Side-chain substitutions in a minibinder against an LprI domain protein

The target is the lysozyme inhibitor LprI N-terminal domain-containing protein from Pseudoroseomonas wenyumeiae.

Target sequence: MIALPVGFVALHALPVPAQAAPPAAETDAELLALCRRYMTAERRYTFLCDQEEIAQEAGQKEREARIGDLIRRAVEYQQDLLAQIVDTPARTVGGVRAKAKVCMSRVQTWATGSVMESDQPMWSLCRDLLGYDPGESAA

Starting binder sequence: MMTIRELRARLMSGLPREARDRVREKEPAFEERHGDDATPEDLAAFFRTVLEDYLGPDAPEQLARVDRVVAA

Backbone model:
Amino acid sequence: MIALPVGFVALHALPVPAQAAPPAAETDAELLALCRRYMTAERRYTFLCDQEEIAQEAGQKEREARIGDLIRRAVEYQQDLLAQIVDTPARTVGGVRAKAKVCMSRVQTWATGSVMESDQPMWSLCRDLLGYDPGESAA
Amino acid sequence: MMTIRELRARLMSGLPREARDRVREKEPAFEERHGDDATPEDLAAFFRTVLEDYLGPDAPEQLARVDRVVAA
Repeated sequence: MIALPVGFVALHALPVPAQAAPPAAETDAELLALCRRYMTAERRYTFLCDQEEIAQEAGQKEREARIGDLIRRAVEYQQDLLAQIVDTPARTVGGVRAKAKVCMSRVQTWATGSVMESDQPMWSLCRDLLGYDPGESAA
Repeated sequence: MMTIRELRARLMSGLPREARDRVREKEPAFEERHGDDATPEDLAAFFRTVLEDYLGPDAPEQLARVDRVVAA
């Protein structure tokens, strides 16, 4: 049943990984926690922006202003998390993928959804990193 | 015609996240400078300034978008 190997091509020339596959998420526990907190904050930021738009459309100027203040604080919190994520090296594939998710959330797009040209290299890398399932078990 | 707040909402909705964050960071200074007397031209100039500082090589396209939204 599970005897269907998928196409194994081009991997024969790959260099030895920089490090043997370490035990999973516990090696990167601090980074993973930072990235989870960042992504939770990203969802709250998105929710607040949606609520701001609703208040704007309803003419609720005081509510809109209060939500705007919450959004500014959310931005400051996310910037602090981002600085810590940047300064925390990833040591596992799981850590790299967690960083890629944070980076992907920051890829700049036009309103049409098209990725801005200056961000396309980062987007392309993050897309590929997130599209792989490394099977975090032993390589 | 669009109110100044409606114009701001349309300008913000078309920006990438980092540009929107920078607008929010600089808005208190803009509001202090203009109070309730901001014109559409004042708001457009504010957005252009933020975008020029942020976007480098993409600035011309985003600046042209600001002009289109203001004209609508």

All structures and binding outcomes here are computed predictions, not measurements.

The first variant makes the binder substitutions R5I, E25F and D58P, and scores below the starting design, which remains the baseline. Binder R5 originally forms a salt bridge with target E64 and lies against K61, while binder D58 rests on target W110. Isoleucine cannot pair with a carboxylate, which may contribute, but the variant cannot be placed reliably, so its new contacts are unknown.

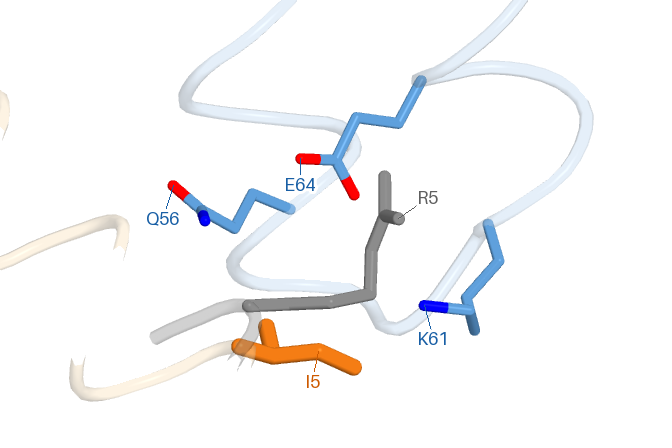
R5I near target Q56, K61 and E64, with the old side chain gray, the new one orange and target residues blue. Only one of the repeated predictions is pictured each time, with dashes for its possible hydrogen bonds; the text counts only contacts that most of the models share.

Combining G14F and R17Q gives a large predicted loss. Binder G14 has no steady partner, but R17 forms a salt bridge with target E42, hydrogen bonds to Y45 and Q78, and leans on Y45. Glutamine is shorter and neutral, so it probably cannot sustain this network. No dependable binding orientation emerges.

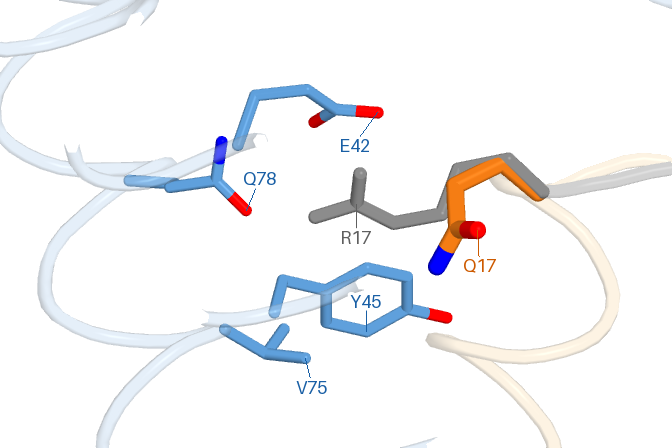
R17Q, overlaid on the baseline pose, with target E42, Y45, V75 and Q78.

R17Q with L55I and Q62Y is predicted to impair binding severely. In the baseline, binder L55 grazes target Q108 and M116, and binder Q62 contacts target W110. The new arrangement is uncertain, but the substitution shared with the previous variant casts suspicion on R17Q.

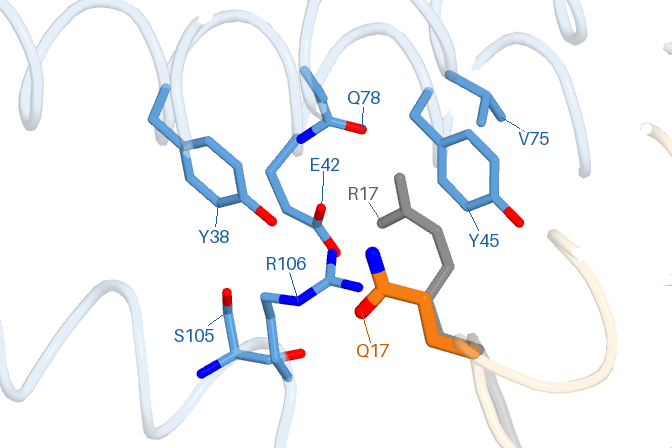
R17Q, overlaid on the baseline pose, among target E42, Y45, Q78 and R106.

The pair R5F and Y54H is predicted to be harmful. Phenylalanine removes the charge facing target E64, and histidine replaces a tyrosine that hydrogen bonds to target Q108. With no trustworthy model of the complex, either could be responsible.

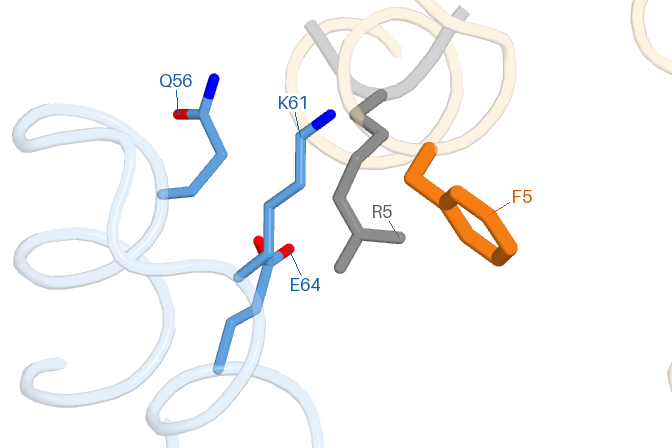
R5F beside target Q56, K61 and E64.

A variant carrying E6P, A9K, R24I and E25D scores far below the baseline. Binder R24 pairs with target E52 and lies along I71; isoleucine keeps hydrocarbon surface but gives up reach and charge. Proline may also distort the binder's first helix, where A9 meets target Q56. Both are inferences, since the variant's placement is unresolved.

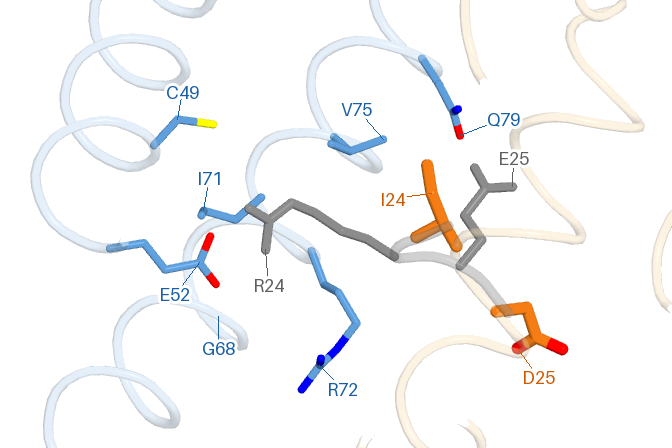
R24I and E25D with target E52, I71, R72 and V75.

Together, R5W, R17H and Q62W are predicted to destabilize the complex greatly. The arginines that pair with target E64 and E42 both go, and a bulky ring replaces the glutamine beside target W110. The variant has no reliable pose, and aromatic bulk appears to be a poor exchange for those salt bridges.

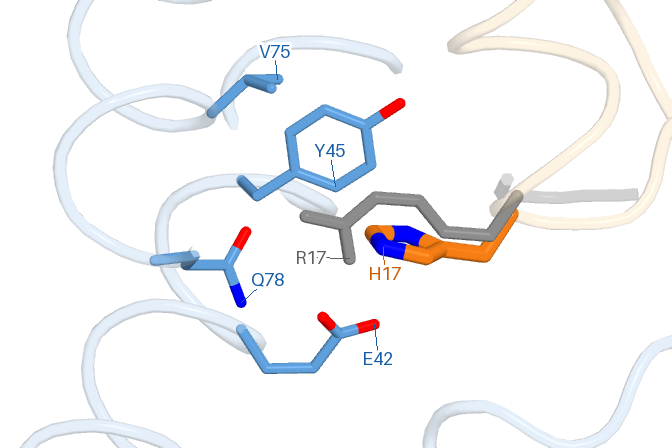
R17H with target E42, Y45, V75 and Q78.

A9R, P16G, E18D and L55K bring a large predicted gain and become the new baseline. Binder R9 trades alanine's contact with target Q56 for salt bridges to E53 and E57. Where binder E18 only brushes target R106 and Q108, the shorter D18 pairs with R106 and sits against Q108. Binder D21 also pairs with target R106, giving up its hydrogen bond to Y45, and binder R65 reaches target W110. Binder G16 and K55 touch the target less than their predecessors, though glycine may let the neighboring helix settle differently. Better charge pairing is a plausible explanation, but no single substitution can take the credit.

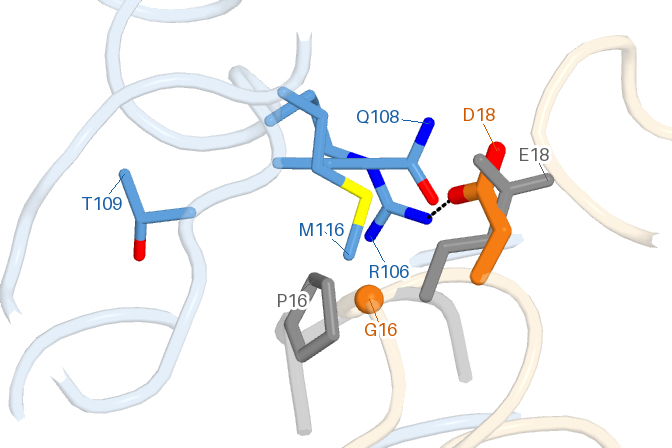
P16G and E18D near target R106, Q108 and M116.

With G16A, P57L, D58R and R65K, the result is a predicted loss. Binder R58 gains a salt bridge to target D119 but surrenders aspartate's contact with M116 and hydrogen bond to S118. Binder L57 scarcely reaches target S118, and binder positions 62 and 65 both let go of target W110. The new ion pair apparently does not repay the lost packing.

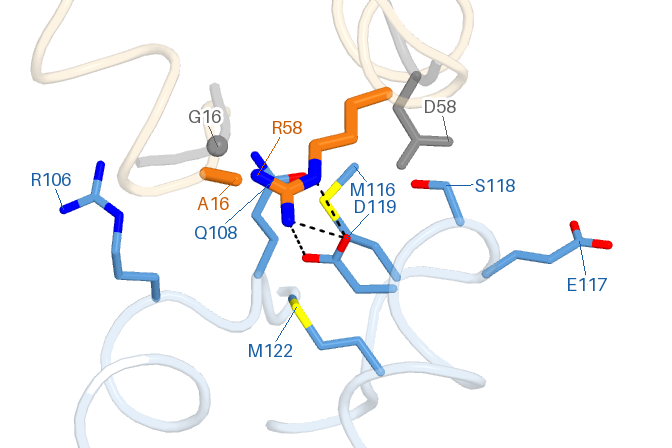
D58R and G16A with target Q108, M116, S118 and D119.

P28W and Y54L are predicted to improve binding, and both are carried forward. Their own contacts do not explain why: binder W28 touches target R72 less than proline does, and binder L54 loses the hydrogen bond to target Q108. The benefit may be indirect, as binder R24 and E25 now settle against target V75.

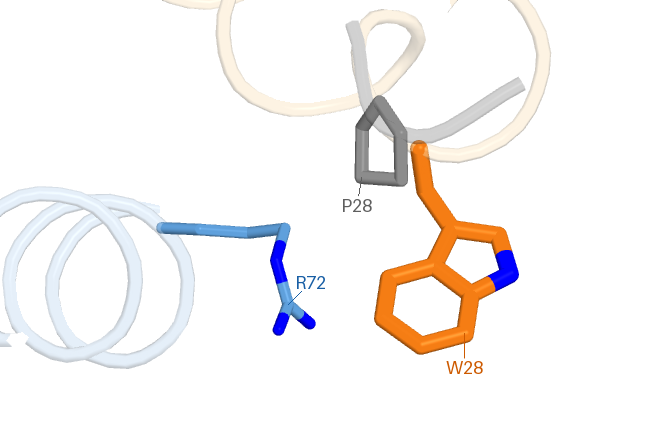
P28W beside target R72.

Introducing R17Y and E25L is predicted to be very harmful. Tyrosine cannot replace binder R17's salt bridge to target E42. Leucine could in principle suit target V75, which binder E25 contacts, but the modelled placement is too uncertain to tell.

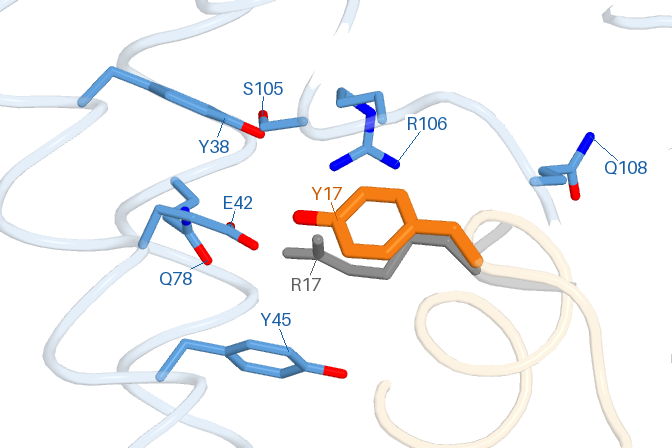
R17Y, overlaid on the baseline pose, with target E42, Y45, Q78 and R106.

Paired instead with E6K, R17Y scores far below the baseline. Binder E6 only skims target Q56, so losing arginine's contacts with target E42, Y45 and Q78 is the likelier cause. Again, no clear pose emerges.

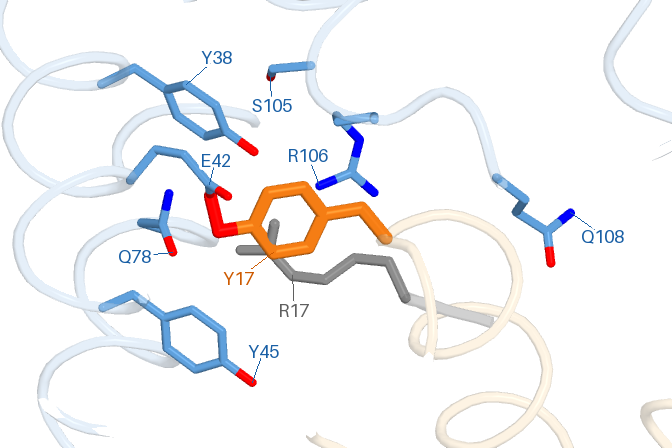
R17Y among target Y38, E42, Y45 and Q78.

R5S, M12L and the reversion W28P are predicted to stabilize the complex, giving a new baseline. Binder S5 hydrogen bonds to target E64, keeping a polar link without placing arginine's positive charge beside target K61. Binder P28 regains its packing against target R72, while position 12 has no lasting target contact before or after. Nearby, binder R8 gains a salt bridge to target E52, and binder R9 a hydrogen bond to target Q56.

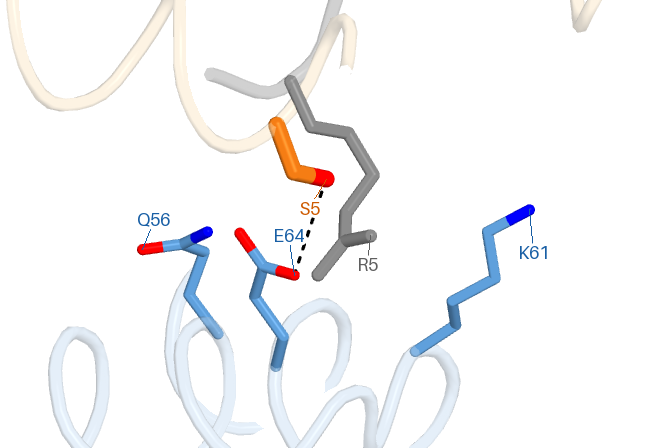
R5S with target Q56, K61 and E64.

The set S5R, G16P, L43F and V69L produces a large predicted loss. Binder R5 recovers its salt bridge to target E64, along with its like-charge approach to K61, and binder P16 again presses on target Q108 and M116. However, hydrogen bonds from binder R9, D18 and D21 to target Q56, Q108 and Q79, respectively, disappear. A stiffer loop may hold the second helix less favorably. Binder F43 and L69 stay clear of the target but could alter the binder's own packing.

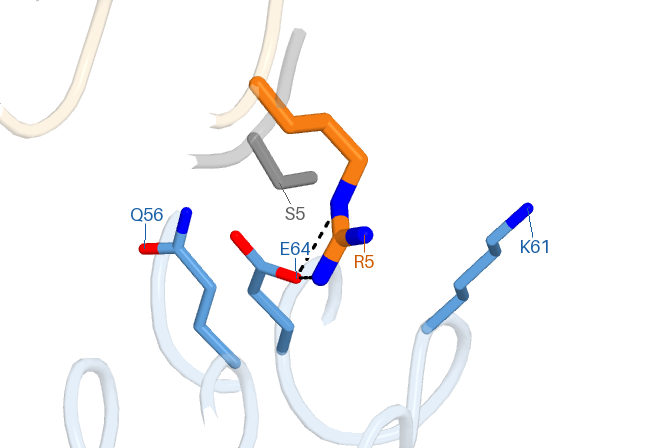
S5R near target Q56, K61 and E64.

A variant with R17M, R20S and P57Y is predicted to destabilize the complex severely. Methionine is long and flexible like arginine, but it has no charge to offer target E42 and cannot donate a hydrogen bond to Q78, a likely source of the loss. In the baseline, binder R20 only grazes target Y45 and binder P57 rests against target S118, so those changes may also contribute. The new contacts are unknown because the variant's orientation on the target is unclear.

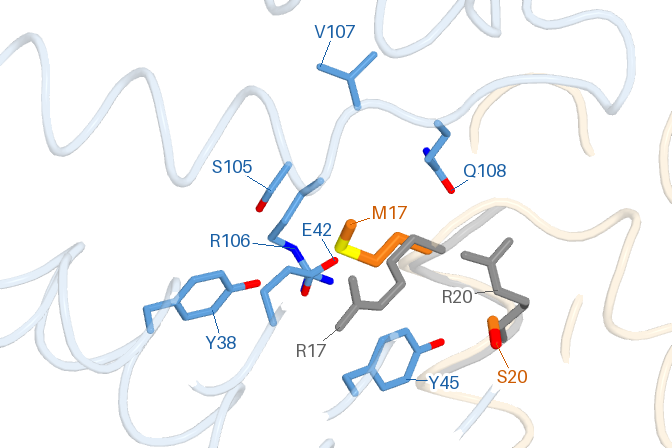
R17M and R20S, overlaid on the baseline pose, with target E42, Y45, R106 and Q108.

R9A and G14V are predicted to be helpful and join the baseline. Binder A9 gives up the salt bridge to target E53 and hydrogen bond to Q56, and simply rests against Q56. Binder V14, like the glycine before it, hardly meets target W110. Binder R8 now pairs with target E64 as well as E52, perhaps helped by having a smaller, neutral neighbor. A residue acquired in a successful combination can thus prove dispensable.

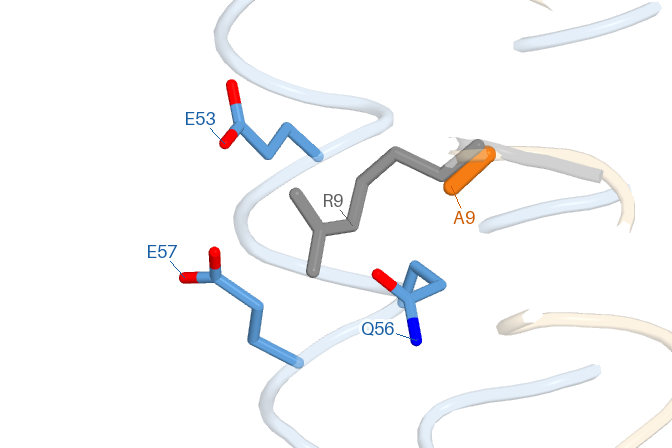
R9A with target E53, Q56 and E57.

S5R with E27R is predicted to impair binding. Both new arginines form salt bridges with target E64, replacing serine's hydrogen bond. Meanwhile, binder R8 loses target E52, and binder D21 leaves target Q79 and R106 for Y45. The added ion pairs seem to come at the expense of more useful ones.

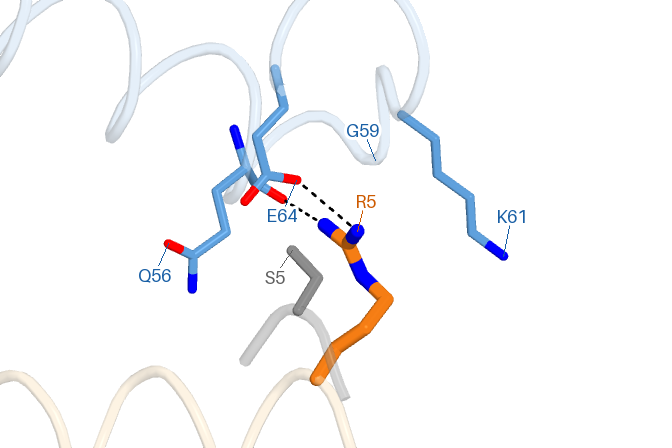
S5R among target Q56, G59, K61 and E64.

Substituting R8K, R17Q, D21E and R24I gives a large predicted loss. All of these positions make salt bridges in the baseline: binder R8 to target E52 and E64, R17 to target E42, D21 to target R106, and R24 to target E52. Lysine and glutamate preserve charge but alter reach, while glutamine and isoleucine remove charge altogether. The variant cannot be positioned with confidence, and the effects cannot be separated.

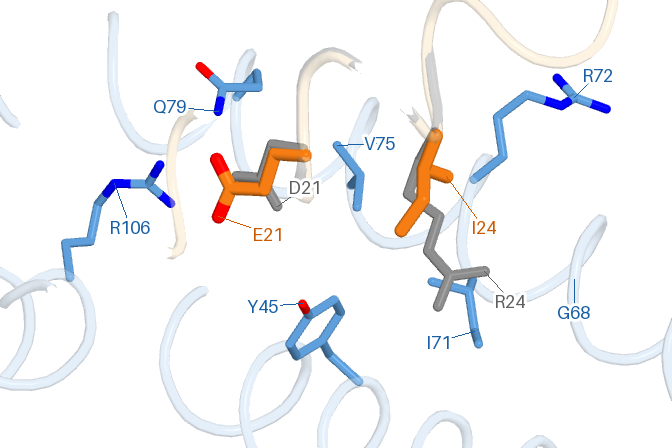
R24I and D21E, overlaid on the baseline pose, with target I71, V75, Q79 and R106.

The best design overall is the baseline established by R9A and G14V. It scores far above the start, has a confidently predicted interface, and carries R5S, M12L, G14V, P16G, E18D, Y54L and L55K.

Final binder sequence: MMTISELRARLLSVLGRDARDRVREKEPAFEERHGDDATPEDLAAFFRTVLEDLKGPDAPEQLARVDRVVAA

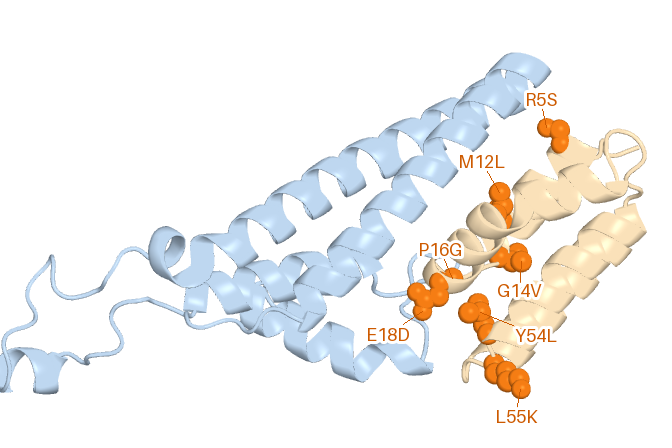
The final complex, with the target pale blue, the binder pale orange and side chains that differ from the start as orange spheres.

The predictions favor a binder whose second helix matches the target's charges. Arginine at binder position 17 engages target E42, Y45 and Q78; every variant replacing it scores far lower, although none changes it alone. Aspartates at binder positions 18 and 21 pair with target R106, while arginine at 24 pairs with target E52 and covers I71 and V75. Proline at binder position 28 adds packing against target R72.

On one flank, the favored binder has a small polar residue at 5 for target E64, arginine at 8 for target E52 and E64, and alanine at 9 against target Q56. On the other, binder P57, D58, E61, Q62 and R65 cover the target's W110, M116 and S118 patch, and flexible glycine at binder position 16 accompanies the better designs. The predictions argue against replacing binder R17, placing hydrophobic or positive side chains at position 5, putting proline within the first helix, and adding salt bridges that displace existing packing and hydrogen bonds.